# Pairing a minibinder with an exposed strand of an Acinetobacter DUF2845 protein

The target, a DUF2845 domain-containing protein from Acinetobacter, poses a problem of mixed chemistry. The edge of its β-sheet offers backbone groups for hydrogen bonding, while the sheet's face sets nonpolar side chains among acidic and basic ones. A binder has to displace water from this surface and make up for the polar interactions that leave with it.

Target sequence: MKLRHALMLSLFISGSVIAGTSTNTVRTISGQLISIGDSYADMSTRIAQPPISMHTYEKKEGKTTVTVSNYIYEIDQIYYTFTVIENHIRHIEWTRKDL

Starting minibinder, 94 residues: SNDDMSPEDFQMSMQILKVVMDYVKKNGDIDEDKAKELAKEIAKAVDPDGKMDIKARPVKIKDKVLGTQPTLQVDIEDKDGERHLYFNTTPRKQ

In silico complex, binder last:
């Protein structure tokens, strides 16, 4: 019984969405690099187009609250998601638009 | 990484984006009344069971490179917490 419920839950999770691909760097259309650790300002300047969306939530780290921002860009049929914390890129993920 | 955007949140974001951009294409600039209507359309798409509190309002977001961007703020609250989503509503050229 318990194993059956765990397997059914796993099937629902694994079958419901397409996971993106993580990367450490992205080359822009102009040939510039964007890497984990870069500032948001540099990222935005190098991409030179607005994000299609941004998603934010608050995360508590000790006594302080930090904002986690996920910026989604559509560039040449690819969705890029940049996770930004304290104005610097912590994670980069991409998926093809048609997936 | 625990900083990743979950696949489920990404999928929901893309569903909401489609609803928002289709609405902007038909209705033009989004004021407060249109944002209320759009919140109902979003709810139909991503919350058919009525488990979320979804609100939407127009805001202006300053982008350091591109200046002030028209934006729809979508606030979602459910039993697990709240999320704030921001969709650029500049008409797309296609």
């Amino acid at each position: 019984m318990k194993l059956r419920h765990a397997l059914m839950l796993s099937l629902f999770i694994s079958g419901s969405v397409i996971a993106g691909t993580s990367t450490n760097t992205v080359r822009t259309i102009s040939g510039q690099l964007i890497s984990i650790g870069d500032s948001y300002a540099d990222m935005s300047t190098r991409i030179a187009q607005p994000p299609i969306s941004m998603h934010t939530y608050e995360k508590k780290e000790g006594k302080t609250t930090v904002t986690v921002s996920n910026y989604i860009y559509e560039i040449d049929q690819i969705y890029y998601t940049f996770t930004v914390i304290e104005n610097h890129i912590r994670h980069i993920e991409w998926t093809r638009k048609d997936l | 990484s625990n900083d990743d955007m979950s696949p489920e949140d990404f999928q929901m974001s893309m569903q909401i984006l489609k609803v928002v951009m289709d609405y902007v294409k038909k209705n033009g600039d989004i004021d407060e009344d249109k944002a209320k209507e759009l919140a109902k359309e979003i709810a139909k798409a991503v919350d058919p069971d009525g488990k979320m509190d979804i609100k939407a309002r127009p805001v202006k977001i300053k982008d350091k490179v591109l200046g002030t961007q028209p934006t729809l703020q979508v606030d979602i609250e459910d039993k697990d917490g709240e999320r704030h989503l921001y969709f650029n509503t500049t008409p797309r050229k296609q």

All structures, and all gains, losses and ties in binding, are computational estimates rather than measurements.

In the starting model, the binder's third strand, from His84 to Asn88, pairs with target Ile52, Met54 and Thr56. The binder's first helix and N-terminal loop lie across the sheet face, around target Ile72 and Tyr79. Every substitution is made in the binder, and each mutant is compared with its parent, the best design up to that point.

## The loop at Asp63 and the first helix

Once Asp63 to Met is introduced, the design is predicted to become a far weaker binder. In the parent, this loop aspartate forms a hydrogen bond with target Tyr40. Methionine is a poor substitute for a carboxylate in that role, which may matter, but the mutant cannot be placed reliably on the target and its contacts are unknown. The starting design remains the parent.

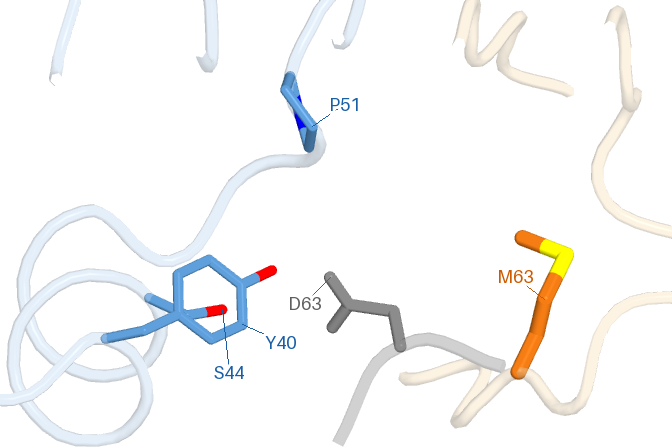
Asp63 to Met, overlaid on the parent's pose near target Tyr40, Ser44 and Pro51, with the old side chain gray, the new one orange and target residues blue. The close-ups each come from a single predicted structure, whose polar contacts are dashed; the description keeps to bonds found in a majority of the models.

If Phe10 to Ile is introduced, the computed verdict for binding is severe impairment. Binder Phe10 projects from the first helix onto target Ile72 and Tyr79, whereas the mutant finds no dependable bound arrangement. Isoleucine is also nonpolar, so the position probably needs the reach and flat surface of the ring. Phe10 stays.

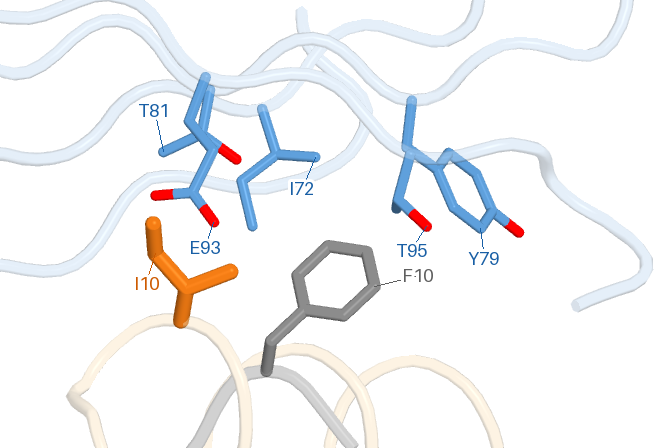
Phe10 to Ile, with target Ile72, Tyr79, Thr81, Glu93 and Thr95.

## The second strand

A change is made to the binder: Thr71 to Tyr. The predicted outcome for binding is a large improvement. Threonine at this second-strand position has no lasting contact with the target, while tyrosine rests against target Met54. Binder Gln69 also settles onto target Pro50, although binder Tyr86 loses its contact with target Thr56. The longer side chain seems to bridge a gap, and methionine is a good partner for an aromatic ring. This mutant becomes the parent.

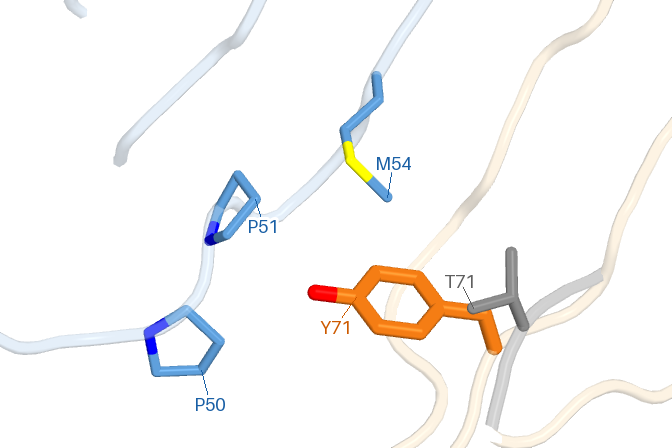
Thr71 to Tyr, with target Pro50, Pro51 and Met54.

For the binder carrying Tyr71 to His, the modelled association with the target is strongly disfavored relative to the parent. Histidine does not maintain the contact with target Met54, and binder Val65 and Gln69 come away from target Thr45 and Pro50, respectively. A ring alone appears insufficient when it is smaller and more polar than tyrosine's.

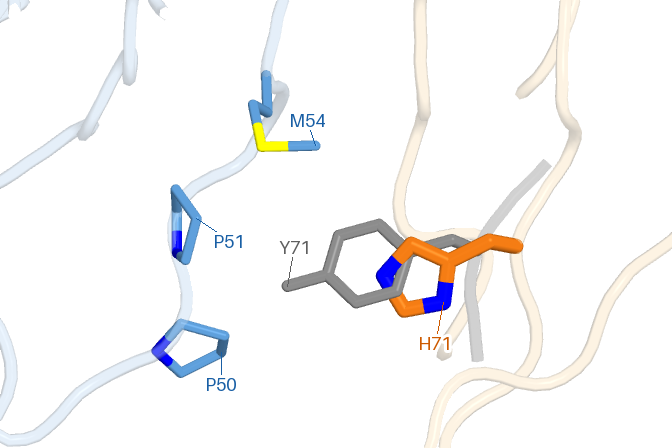
Tyr71 to His, beside target Pro50, Pro51 and Met54.

Once Tyr71 to Ile is introduced, the design is expected to bind more weakly. Isoleucine likewise gives up target Met54, and binder Val65 again loses target Thr45. The penalty is milder than with histidine, but a short, branched hydrocarbon apparently cannot span the distance either. Tyr71 is retained.

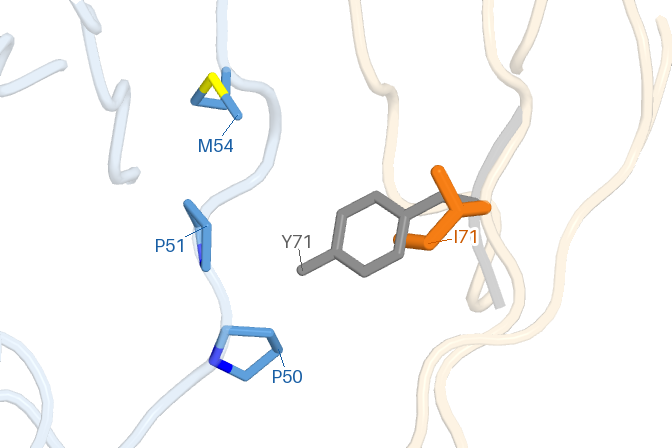
Tyr71 to Ile, near target Pro50, Pro51 and Met54.

## The N-terminal loop and the paired strands

If Met5 to Lys and Leu85 to His are introduced together, the predicted verdict is a major impairment of binding. In the parent, Met5 of the N-terminal loop nestles among target His55, Asn70, Ile72 and Thr81, and Leu85 of the binder's third strand meets the same histidine. The mutant yields no trustworthy complex. Bringing polar groups into this cluster plausibly carries a desolvation cost, though the effects of the substitutions cannot be separated. Neither is kept.

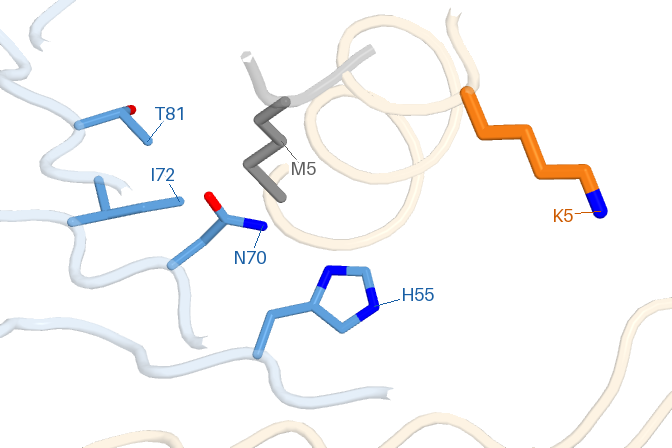
Met5 to Lys, overlaid on the parent's pose among target His55, Asn70, Ile72 and Thr81.

The binder receives a single substitution: His84 to Arg. The computed outcome for binding is essentially no change. Binder His84 shares a backbone hydrogen bond with target Thr56, while arginine only grazes target Met54, His55 and Thr56. Binder Asp9 also loses contact with target His55. The tie suggests that this end of the strand pairing can loosen at little cost, and the parent stands.

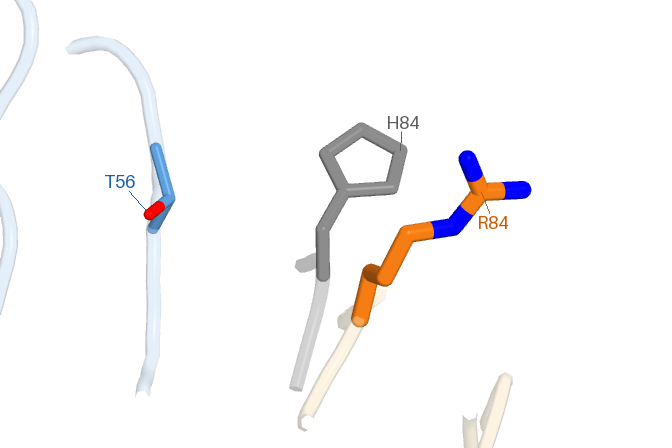
His84 to Arg, opposite target Thr56.

For the binder carrying Asp3 to Phe, the predicted association is on par with the parent. The loop aspartate forms a salt bridge with target Lys59 and lies against target Ile85 and Arg90, but it also sits near the like charge of target Glu61. Phenylalanine instead spreads over target Lys59, Glu61, Val68 and Ile85. New packing and relief from repulsion may offset the lost salt bridge. Asp3 remains.

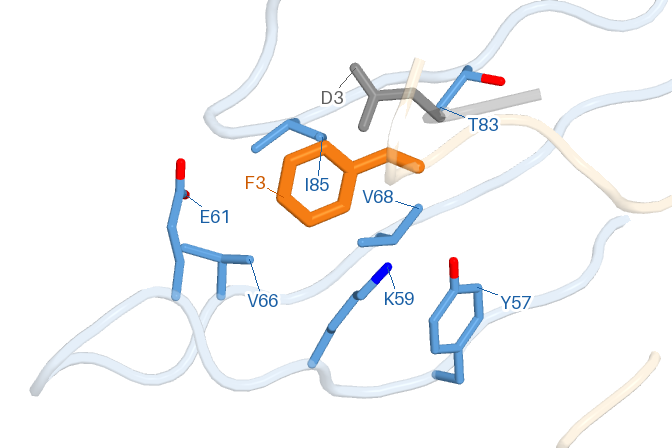
Asp3 to Phe, with target residues including Lys59, Glu61, Val68 and Ile85.

Once Gln69 to Val and His84 to Leu are introduced, the design becomes a much weaker binder in the model. On the second strand, valine keeps only a trace of glutamine's contact with target Pro50. On the third, leucine skims target Tyr57 where histidine had a backbone bond to target Thr56. The binder shifts, and its Asn88 takes over the backbone bond and packing that its Tyr86 had with target Met54. This looks like a slip in strand register, which cannot be assigned to either substitution alone. The pair is dropped.

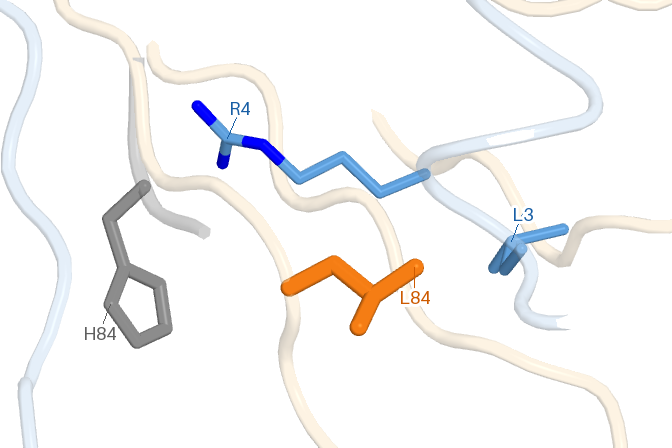
His84 to Leu, with the parent overlaid on the mutant's pose and target Leu3 and Arg4 drawn.

If Tyr71 to Lys and Asn88 to Ile are introduced, the expected verdict for binding is no appreciable change. Lysine preserves the contact with target Met54, presumably through its long methylene chain, which fits the idea that reach matters at binder position 71. Isoleucine lacks asparagine's backbone bond to target Ile52 and only brushes that residue and target Ser53.

The pose also moves. Binder Phe10 gains target Gly20 and Glu93, and binder Leu17 gains target Tyr79, while binder Asp3 loses its salt bridge to target Lys59 and binder Met5 leaves target His55. The tie may therefore hide compensating effects, and the parent is unchanged.

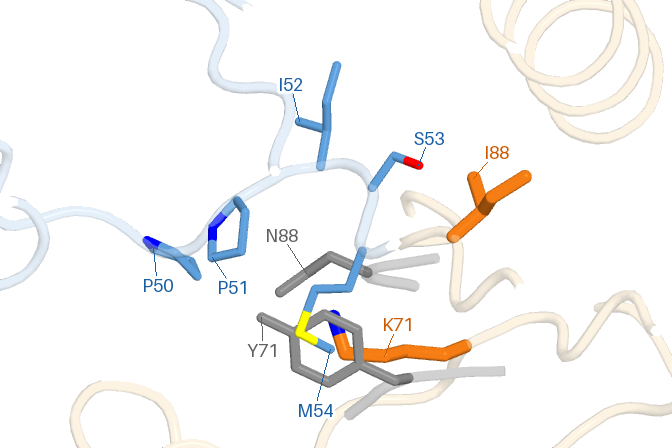
Tyr71 to Lys and Asn88 to Ile, along the target segment from Pro50 to Met54.

## The first helix and the third strand

A change is made in the first helix: Ser13 to Ile. Predicted binding stays about the same. Serine makes only glancing contact with target Ile72, whereas isoleucine leans on target His55. Meanwhile binder Met5 loses target His55, Ile72 and Thr81, so the added bulk seems to replace existing packing without adding to it. Ser13 stays.

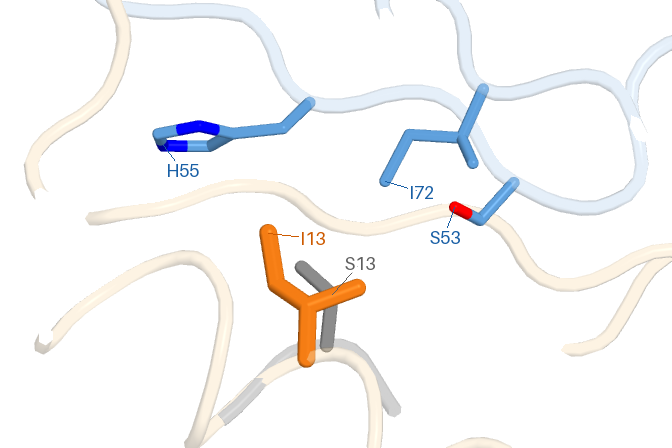
Ser13 to Ile, with target Ser53, His55 and Ile72.

For the binder carrying Met14 to Phe, the computed association is heavily disfavored relative to the parent. Both side chains reach from the helix to target Ile72 and Tyr79, so the immediate partners do not explain the decline. The losses occur nearby, where binder Met5 leaves target Ile72 and Thr81 and binder Asp9 leaves target His55. A rigid ring may disturb the seating of the helix where flexible methionine adapts. Met14 is retained.

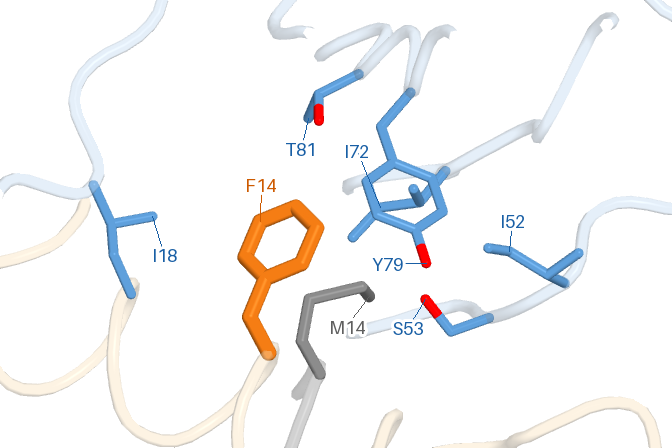
Met14 to Phe, among target Ile18, Ile52, Ser53, Ile72, Tyr79 and Thr81.

Once Pro7 to Glu and Leu85 to Phe are introduced, predicted binding becomes far weaker. Proline, at the start of the helix, lies against target Val17 and Ala19, while glutamate finds no consistent partner. The binder adopts a different pose, in which its Phe85 meets target Tyr57 instead of His55. Either a charge facing a nonpolar patch or extra bulk on the strand could be responsible. Neither substitution is carried forward.

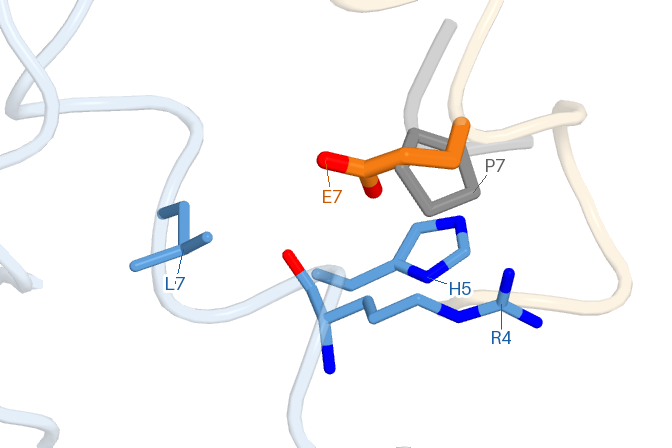
Pro7 to Glu, with the parent overlaid on the mutant's pose and target Arg4, His5 and Leu7 drawn.

If Met21 to Arg and Glu82 to Gln are introduced, the modelled verdict for binding is improvement. Methionine at this helix position has no persistent target contact, but arginine forms a salt bridge with target Glu74. That comes with some possible repulsion, since binder Arg21 and Arg92 now lie near target Lys97. Binder residue 82, on the third strand, only skims target Tyr57 in either form. The salt bridge is the most visible explanation, although removing the glutamate's charge may also contribute. Both substitutions enter the parent.

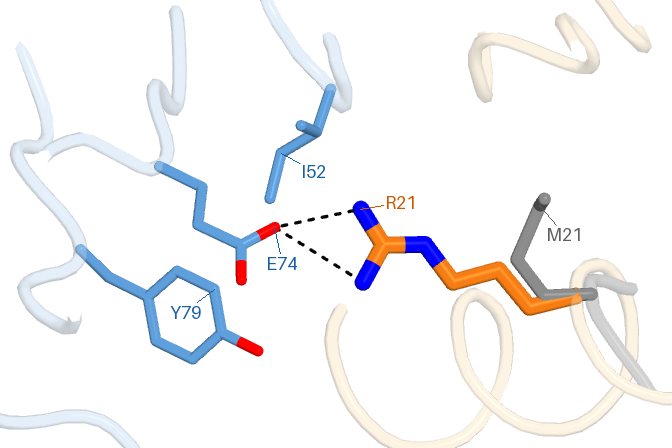
Met21 to Arg, with target Ile52, Glu74 and Tyr79.

Two changes are made to the binder: Met14 to Tyr and Tyr86 to Asn. The predicted outcome for binding is a steep decline. The new tyrosine keeps target Ile72 and Tyr79, reaches target Thr95 and forms a hydrogen bond with target Thr81. Asparagine retains the backbone pairing and packing with target Met54 and adds a hydrogen bond to target Ser53.

Yet the pose shifts, with binder Met5 losing target Ile72 and binder Asp3 losing its packing against target Arg90. Extra hydrogen bonds need not repay a disturbed fit. The result resembles that of Met14 to Phe, but either substitution could contribute here, and both are set aside.

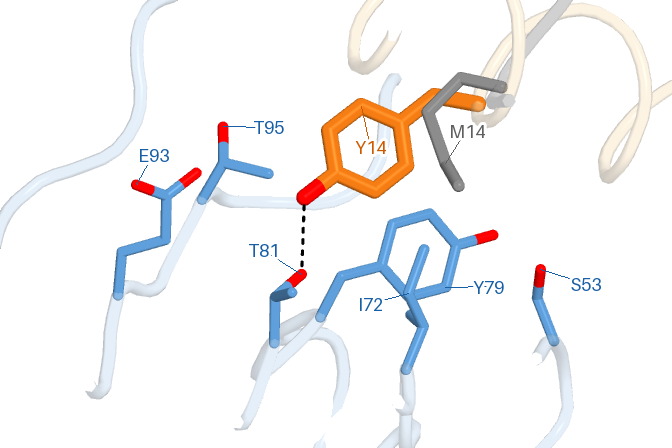
Met14 to Tyr, with target Ser53, Ile72, Tyr79, Thr81, Glu93 and Thr95.

For the binder carrying Tyr86 to Gln, association is predicted to be far less favorable than for the parent. Binder Tyr86 sits in the middle of the paired strand, bonding to the backbone of target Met54 and lying against that residue. With glutamine, no reliable binding mode emerges. Because glutamine has the same backbone groups, the ring probably helps hold the pairing in place. Tyr86 stays.

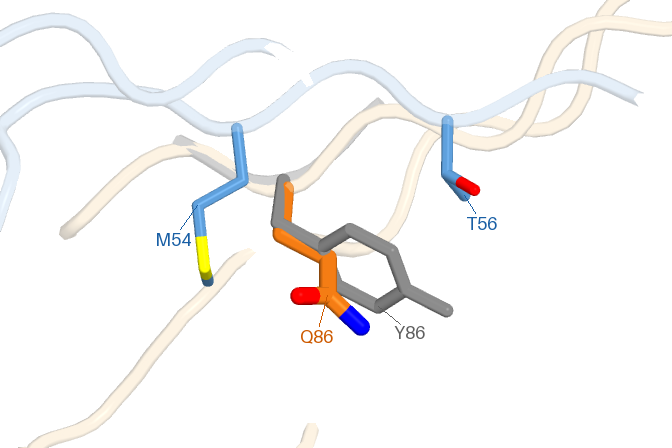
Tyr86 to Gln, overlaid on the parent's pose beside target Met54 and Thr56.

## The rim of the interface

Once Asp4 to Ala is introduced, the design is predicted to become a tighter binder. The loop aspartate touches target His91 but brings its negative charge close to target Glu93. Alanine keeps the histidine contact without that charge, so relief from repulsion is the likely source of the gain. This mutant becomes the parent.

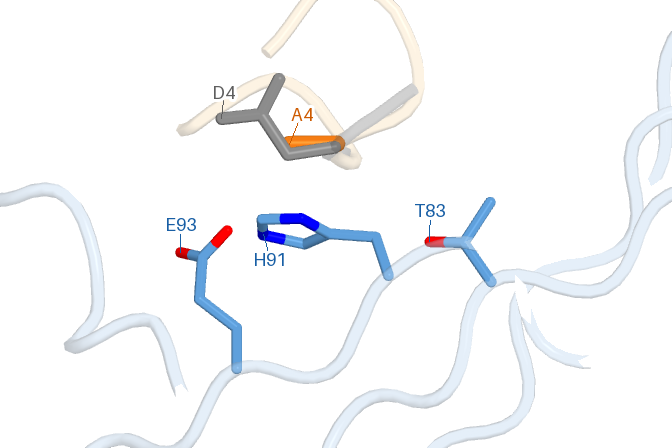
Asp4 to Ala, with target Thr83, His91 and Glu93.

If Arg21 to Lys and Leu66 to Phe are introduced, the computed verdict for binding is impairment. Lysine does not keep arginine's salt bridge to target Glu74 and sits near the like charge of target Lys97. In the loop, phenylalanine meets target Ala48, Gln49 and Pro50, just as leucine does. Elsewhere, binder Arg92 loses its own salt bridge to target Glu74, binder Tyr71 loses a hydrogen bond to the backbone of target Pro51, and binder His84 loses packing against target Thr56. Arginine's longer, forked side chain may suit the glutamate better, but an effect of the bulkier loop residue cannot be excluded. The parent stands.

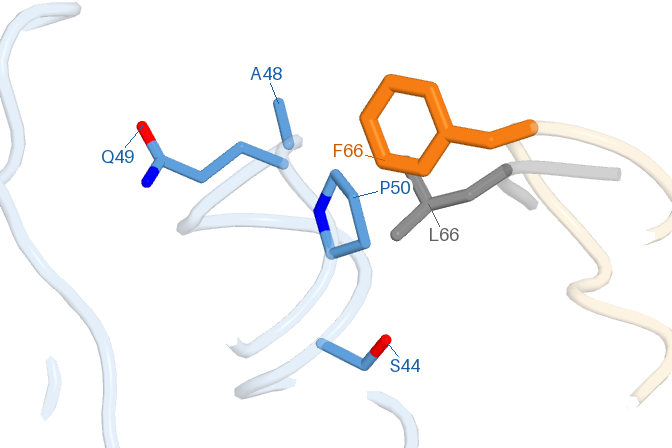
Leu66 to Phe, with target Ser44, Ala48, Gln49 and Pro50.

## The whole interface

The best design of the series carries Asp4 to Ala, Met21 to Arg, Thr71 to Tyr and Glu82 to Gln. Its predicted binding is far better than that of the starting design, and its interface is modelled with confidence.

Final sequence: SNDAMSPEDFQMSMQILKVVRDYVKKNGDIDEDKAKELAKEIAKAVDPDGKMDIKARPVKIKDKVLGTQPYLQVDIEDKDGQRHLYFNTTPRKQ

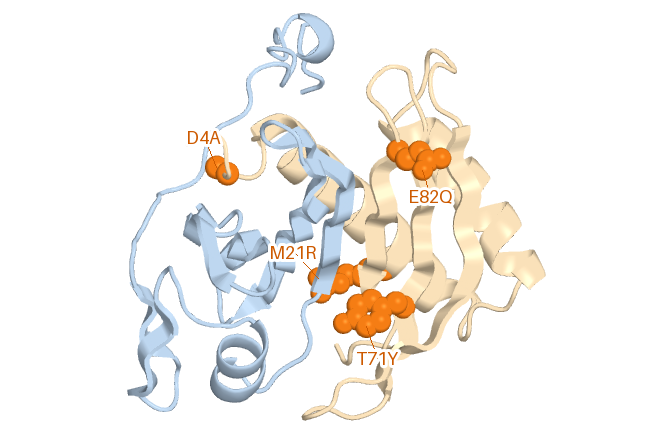
The whole final complex, with the target pale blue, the binder pale orange and the side chains that differ from the start shown as orange spheres.

The predictions favor a binder whose third strand pairs in register with target Ile52, Met54 and Thr56, with binder Tyr86 at its center. Beside it, binder position 71 needs a side chain long enough to reach target Met54. Tyrosine serves well, threonine, histidine and isoleucine fall short, and lysine ties with tyrosine in the one double mutant that includes it.

Over target Ile72 and Tyr79, the models prefer an aromatic ring at binder position 10 and a flexible methionine at position 14. Nonpolar Met5, Pro7 and Leu85 in the binder also appear worth keeping, although that evidence comes from paired substitutions. At the rim, the favored binder has a small neutral residue at position 4 near target Glu93, an aspartate at position 63 and, again on paired evidence, an arginine at position 21 facing target Glu74.

The predictions argue against crowding the helix with a ring at binder position 14, putting polar groups into the cluster around target His55, or disturbing the strand register. They also give little reason to add a contact that costs the binder one it already has.